Researcher: The target is a PadR N-terminal domain-containing transcription regulator from unclassified Candidatus Bathyarchaeota, with this sequence: MPKPQGSCGATKMKILAIISNNGDDGQESYGYDIWRTMKESFHIYLDDKDIGNVYHHLNDLCALNYVSRDDSVPDGRCFYNVTDEGRAVKTKYSQYVEILKSGK

The starting binder is a 116-residue nanobody: EVQLVESGGGLVQAGGSLRLSCAASGSISSIEGMGWYRQAPGKQRVVVASIFSNGSIRYSNSVKGRFTISRDNAKNTVYLQMNSLKPEDTAVYYCWLIDEDFDTYWGQGTQVTVSS

A model of the two together, with the target as the first chain:
């Protein structure tokens, strides 16, 4: 079953905001760390099993070409970057970047 | 509410071809993009091909030159022509649709098996 409508879109924008904010700080964005930030800053995906939802949204963002996945790290993990196409929708996620910066 | 139904999968020899179809039905609002994921056993689901509302197309590097995505706008149907198939293309192929609110829909998938 697909996830409920509406909340999925906002969740994708929160993930874009996390990846964008990490890049501003010179930090790489790994899926586990994105999930922890969703929990800590946006208070969703509180259960450990919910990390799979983060990976599903990351896959969708890659399909839209808003996010690129880089698998060149030797330890077998992938990290994620916002693409030019993803930055073009910044007005949809900028409010979440503000939350991330203010809650440090 | 949107429903997606894939068809066209099957068993094929390496070097062969298959054509997948995906029909979208239901209350379809504005579409941001449609395309195909695939998931091999024990691996995560990955993007294969995307076709966007403005008509632009993207492929993963592993399928460029071999696969062709197309869309019949009148039928809300997307196709994936798969040529020069390799054993590493073996996977369940999922059609996806993402609307302008970035909500995602996908079907139950169709199995593609490429024997060496």
């Amino acid at each position: 079953m697909p996830k409920p409508q509406g909340s999925c879109g906002a969740t994708k924008m929160k993930i874009l905001a996390i990846i964008s904010n990490n890049g501003d700080d010179g930090q790489e964005s790994y899926g586990y760390d994105i999930w922890r930030t969703m929990k800590e800053s946006f208070h969703i995906y509180l259960d450990d099993k919910d990390i799979g939802n983060v990976y599903h949204h990351l896959n969708d963002l890659c399909a839209l070409n808003y996010v690129s996945r880089d698998d060149s790290v030797p330890d077998g993990r992938c990290f994620y970057n916002v693409t030019d196409e993803g930055r073009a929708v910044k007005t949809k996620y900028s409010q979440y970047v503000e939350i991330l910066k203010s809650g440090k | 509410e949107v429903q997606l139904v894939e068809s066209g999968g099957g068993l094929v020899q390496a070097g062969g071809s298959l054509r997948l179809s995906c029909a979208a039905s239901g209350s379809i609002s504005s579409i941001e993009g449609m395309g195909w994921y695939r998931q091999a056993p024990g691996k995560q689901r990955v993007v294969v091909a995307s076709i966007f509302s403005n008509g632009s197309i993207r492929y993963s590097n592993s399928v460029k030159g071999r696969f062709t995505i197309s869309r019949d706008n009148a039928k809300n149907t997307v196709y994936l022509q798969m040529n020069s198939l390799k054993p590493e293309d073996t996977a369940v192929y999922y059609c996806w649709l993402i609307d302008e609110d970035f909500d995602t829909y996908w079907g139950q998938g169709t199995q593609v098996t490429v024997s060496s």

How does it sit on the target?

Modeller: The structures and all effects on binding are computed predictions, not measurements. Numbering is sequential along each chain, with no antibody scheme.

The nanobody covers a largely helical patch. In CDR3, F102 lies against target M13, L64, Y66 and K92, while D103 and T104 make hydrogen bonds. Binder Y37, V47 and W96 gather around target A63, and binder E32, F52 and I98 touch target L64.

Researcher: What does R58A do in the binder's CDR2?

Modeller: It is a predicted loss. The arginine rests against target N65 and hydrogen-bonds to it, which alanine's methyl group presumably cannot replace. The mutant has no reliable pose, and the starting design remains the incumbent.

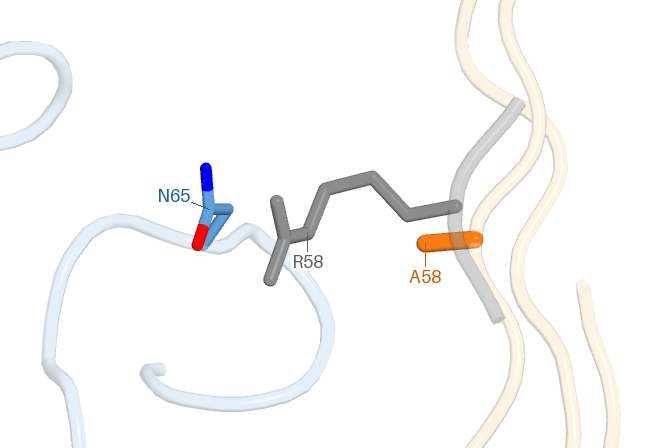
R58A beside target N65, with the old side chain gray, the new one orange and target residues blue. Dashes in these pictures mark polar contacts in a single prediction; only those that persist from model to model count as bonds in the text.

Researcher: And D103N, in CDR3?

Modeller: Predicted binding is about unchanged. Asparagine keeps aspartate's hydrogen bond to the backbone of target G9, adds one to the C8 backbone, and touches G6 and S7. Binder Y105 also meets target G6. These extra contacts bring no clear benefit, so the mutation is not kept.

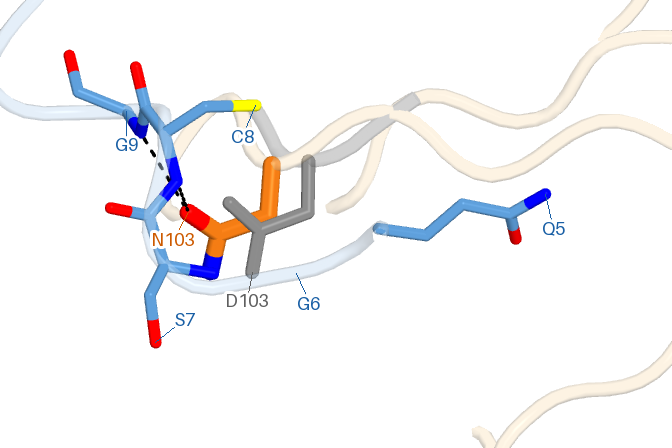
D103N with target Q5, G6, S7, C8 and G9.

Researcher: What about its neighbour, with T104K?

Modeller: That is strongly disfavored by the calculation. Threonine hydrogen-bonds to both target K12 and D60. Lysine cannot be placed with confidence; it is probably too long for that bridge and may repel K12.

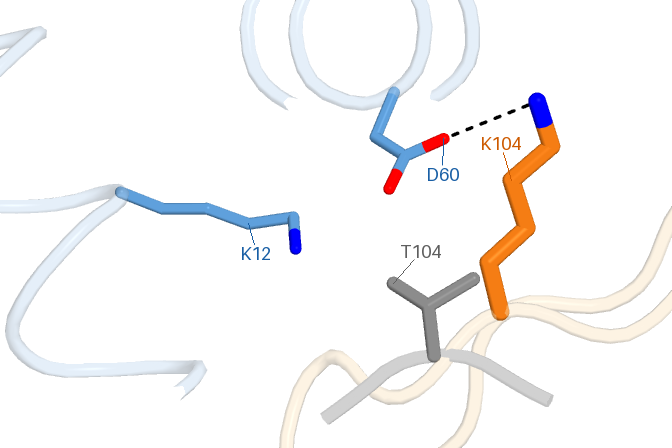
T104K with target K12 and D60.

Researcher: How does S30D fare in CDR1?

Modeller: It is predicted to bind far more weakly, with no dependable pose. The serine has no consistent contact with the target, so the contacts do not explain this loss.

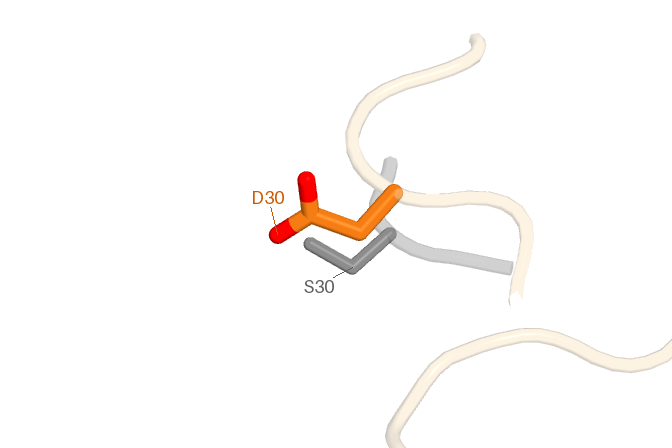
S30D laid onto the earlier design's pose, with no target residue close enough to draw.

Researcher: Back in CDR3, what happens with F102W?

Modeller: A large predicted loss follows. Phenylalanine fits among target M13, L64, Y66 and K92, and its backbone hydrogen-bonds to target K12. The mutant's placement is uncertain, but the larger indole may not fit that space.

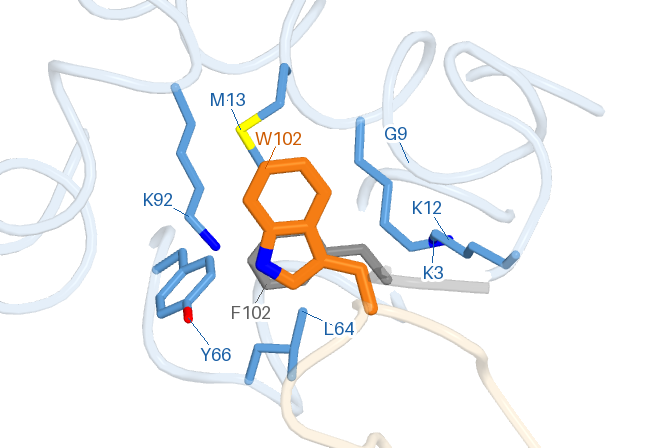
F102W among target residues including K12, M13, L64, Y66 and K92.

Researcher: What does the calculation make of R58K?

Modeller: This mutant is predicted to bind much worse, and no clear pose emerges. Lysine keeps the positive charge but lacks arginine's flat guanidinium group. That suggests the contact with target N65 depends on shape and hydrogen-bond geometry more than on charge.

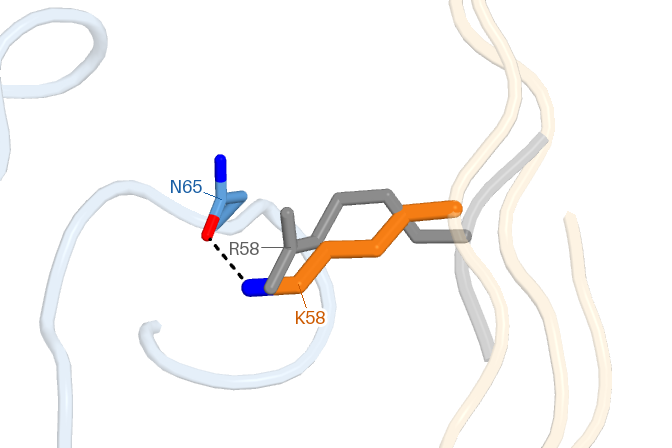
R58K beside target N65.

Researcher: And I98P, in CDR3?

Modeller: The calculation strongly disfavors it. Isoleucine lies against target D60 and L64, whereas the proline mutant has no trustworthy pose. Proline removes a backbone NH and restricts the chain, so it may distort the loop as well as lose that packing.

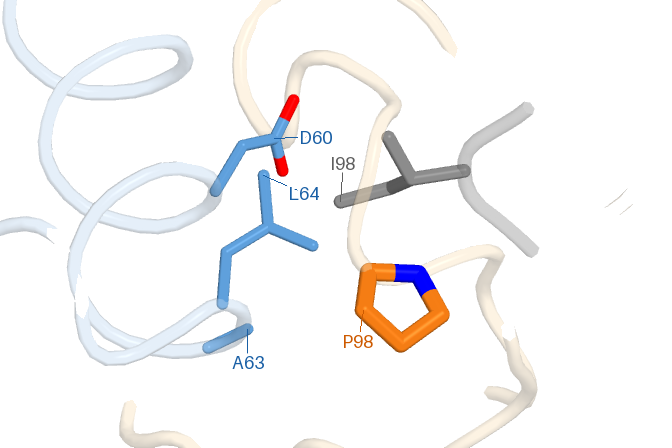
I98P laid onto the earlier design's pose, with target D60, A63 and L64.

Researcher: What about D103P?

Modeller: It too is a large predicted loss, leaving the pose unresolved. Aspartate and asparagine both hydrogen-bond to the backbone of target G9. Proline's side chain cannot, which plausibly explains the difference.

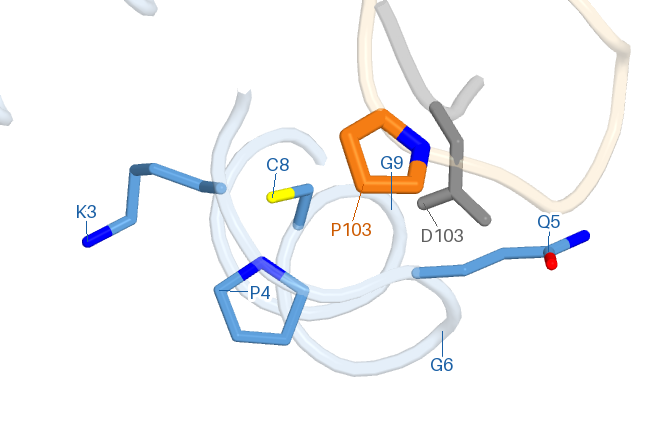
D103P laid onto the earlier design's pose, with target residues including K3, C8 and G9.

Researcher: What does E32D do in CDR1?

Modeller: It is predicted to bind more tightly and becomes the incumbent. Glutamate touches target L64 and hydrogen-bonds to Y66. Aspartate, one methylene shorter, instead forms a salt bridge with target K92, and the pose shifts.

Binder R45 gains a salt bridge with target D60 and a hydrogen bond to the N59 backbone, while binder F52 moves from target L64 to Y66. Hydrogen bonds from binder Y37 to target D60 and from binder S50 to the target A63 backbone disappear. The gain may reflect this whole rearrangement.

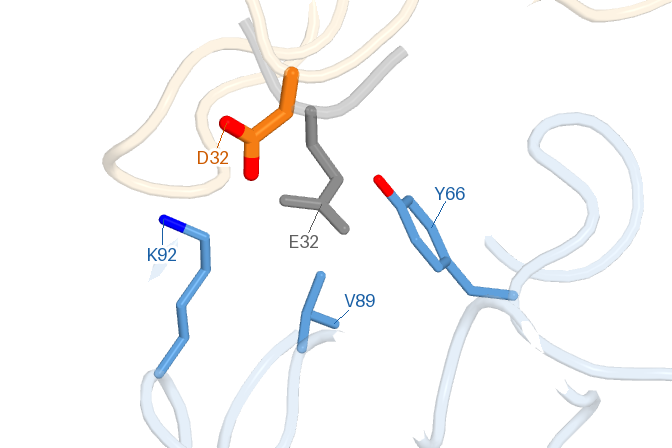
E32D with the old binder laid onto the new pose, showing target Y66, V89 and K92.

Researcher: With D32 in place, how does F102M fare?

Modeller: Predicted binding is far weaker. In the shifted pose, the phenyl ring is surrounded by target G9, K12, M13, L16, Y66, V89 and K92. Methionine yields no convincing pose. Since both it and tryptophan are hydrophobic, the site seems to need phenylalanine's particular size and shape.

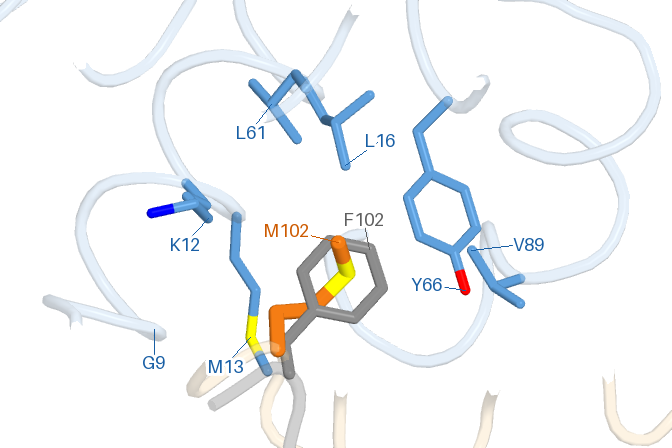
F102M among target residues including K12, M13, L16, Y66 and V89.

Researcher: And D101N, just before it in the loop?

Modeller: That gives a large predicted loss and an uncertain pose. The aspartate only grazes target K3, G9 and M13. Its charge might matter near K3, but such faint contacts do not account for the result.

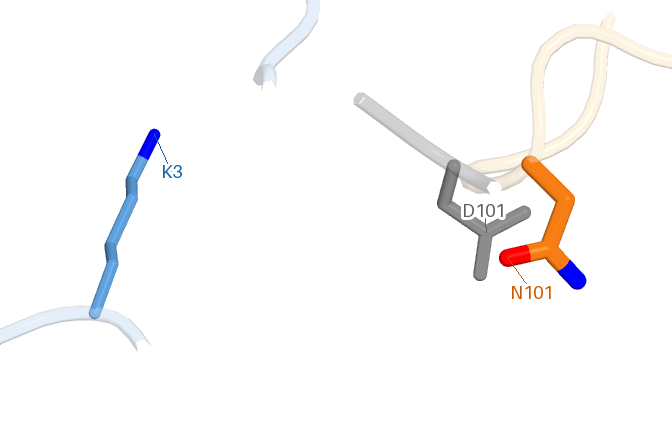
D101N beside target K3.

Researcher: What happens with D103L?

Modeller: It is heavily disfavored by the calculation. In the incumbent, aspartate touches target S7, forms a salt bridge with K3 and still hydrogen-bonds to the G9 backbone. Leucine offers neither polar interaction and has no reliable placement. Taken with asparagine and proline, this points to a need for a small hydrogen-bonding side chain.

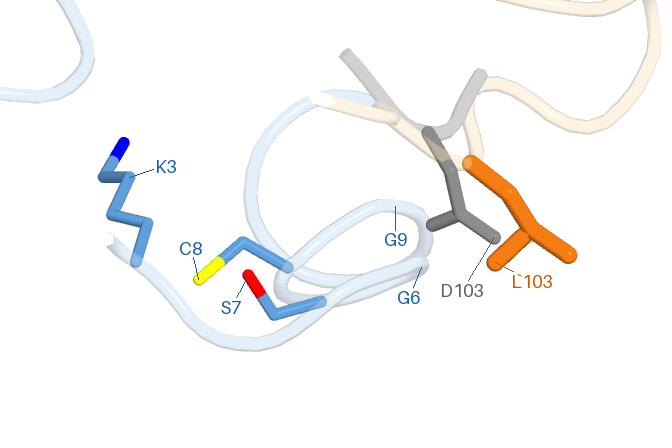
D103L with target K3, G6, S7, C8 and G9.

Researcher: How about F52Y, in CDR2?

Modeller: This is a predicted gain, making E32D/F52Y the incumbent. Tyrosine keeps the ring's contacts with target Y66 and E85 and adds a hydrogen bond to the L64 backbone. The new hydroxyl probably supplies the benefit, even though binder F102 loses its contact with target K12.

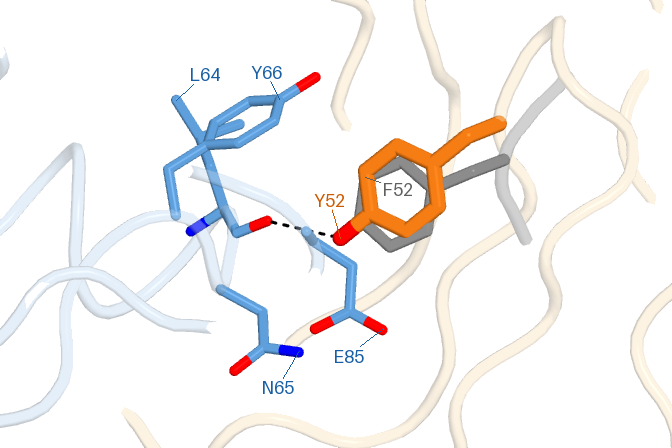
F52Y with target L64, N65, Y66 and E85.

Researcher: And Y52E at that same position?

Modeller: The mutant is predicted to bind far worse and has no well-defined pose. Glutamate gives up the ring that lies on target Y66 and E85, along with the hydroxyl. It may also be repelled by E85, so tyrosine stays.

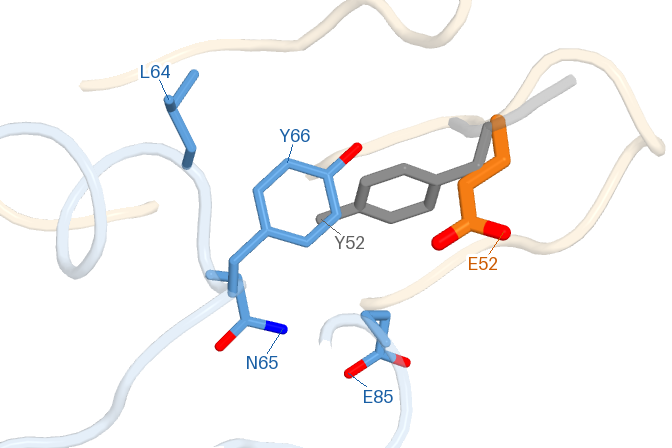
Y52E laid onto the earlier design's pose, with target L64, N65, Y66 and E85.

Researcher: What does E100Y do in CDR3?

Modeller: The prediction is essentially level, and the incumbent stands. Either residue hydrogen-bonds to target K92 through its own backbone, which may explain the tolerance. Tyrosine also leans on K92, and binder F102 regains target K12, without a clear advantage.

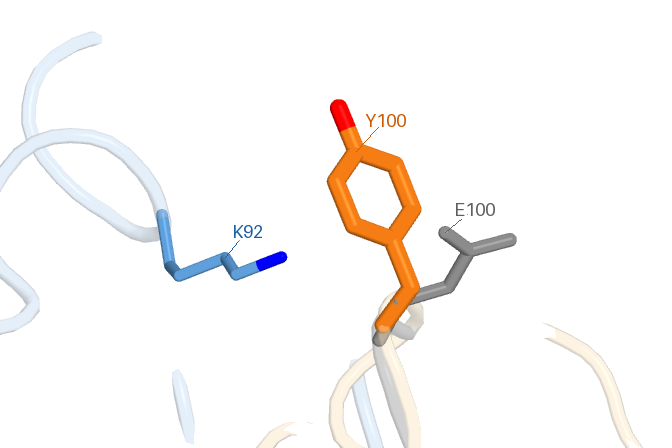
E100Y beside target K92.

Researcher: What about R58H, in CDR2?

Modeller: It is favored by the calculation and is kept. In the incumbent, arginine rests on target E85, no longer on N65. Histidine restores packing and a hydrogen bond with N65, and binder Y37 gains contact with target A63. A flat, polar group, which alanine and lysine lack, may suit this spot, although those two mutants predate the pose shift.

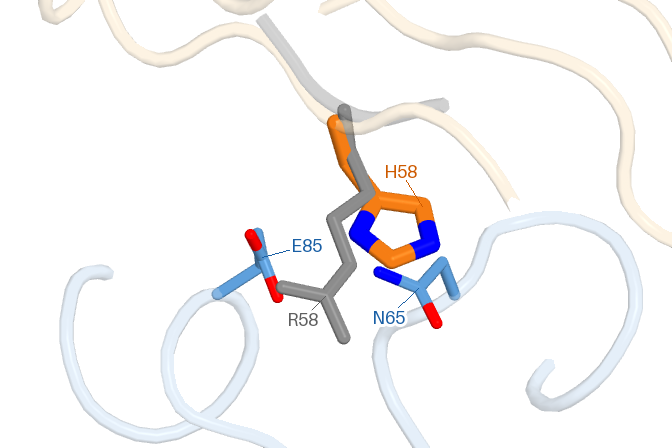
R58H with target N65 and E85.

Researcher: Which design comes out best overall?

Modeller: E32D/F52Y/R58H is predicted to bind far better than the start, with a confidently modelled interface. Its sequence is: EVQLVESGGGLVQAGGSLRLSCAASGSISSIDGMGWYRQAPGKQRVVVASIYSNGSIHYSNSVKGRFTISRDNAKNTVYLQMNSLKPEDTAVYYCWLIDEDFDTYWGQGTQVTVSS

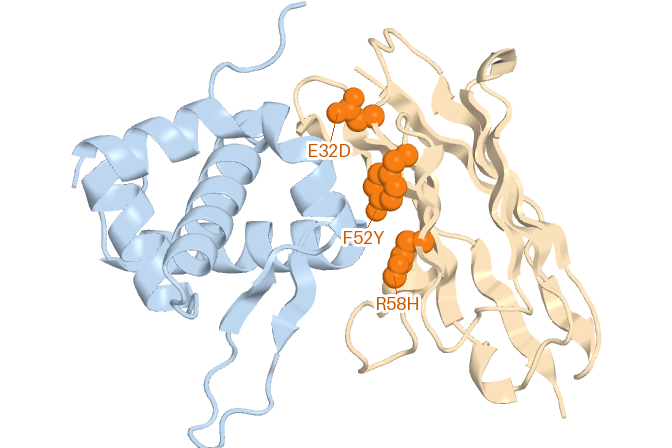
The whole final complex, with the target pale blue, the binder pale orange and the side chains changed by E32D/F52Y/R58H as orange spheres.

Researcher: So what does this target want from a binder?

Modeller: The predictions favor phenylalanine at binder position 102, seated among target M13, L16, Y66 and V89. Binder Y37, V47, W96, I98 and W106 provide hydrophobic cover for target A63, L64 and Y66.

Around that core, they favor well-placed polar groups on the binder: a short acid at 32 for target K92, R45 for target D60, tyrosine at 52 for the target L64 backbone, and histidine at 58 for target N65. Position 103 suits a small hydrogen-bonding residue facing the target G9 backbone, while 100 accepts either glutamate or tyrosine.

They argue against tryptophan or methionine at 102, proline at 98 or 103, leucine at 103, glutamate at 52, alanine or lysine at 58, and lysine at 104. S30D and D101N are also disfavored, so a binder position with little target contact is not necessarily free to change.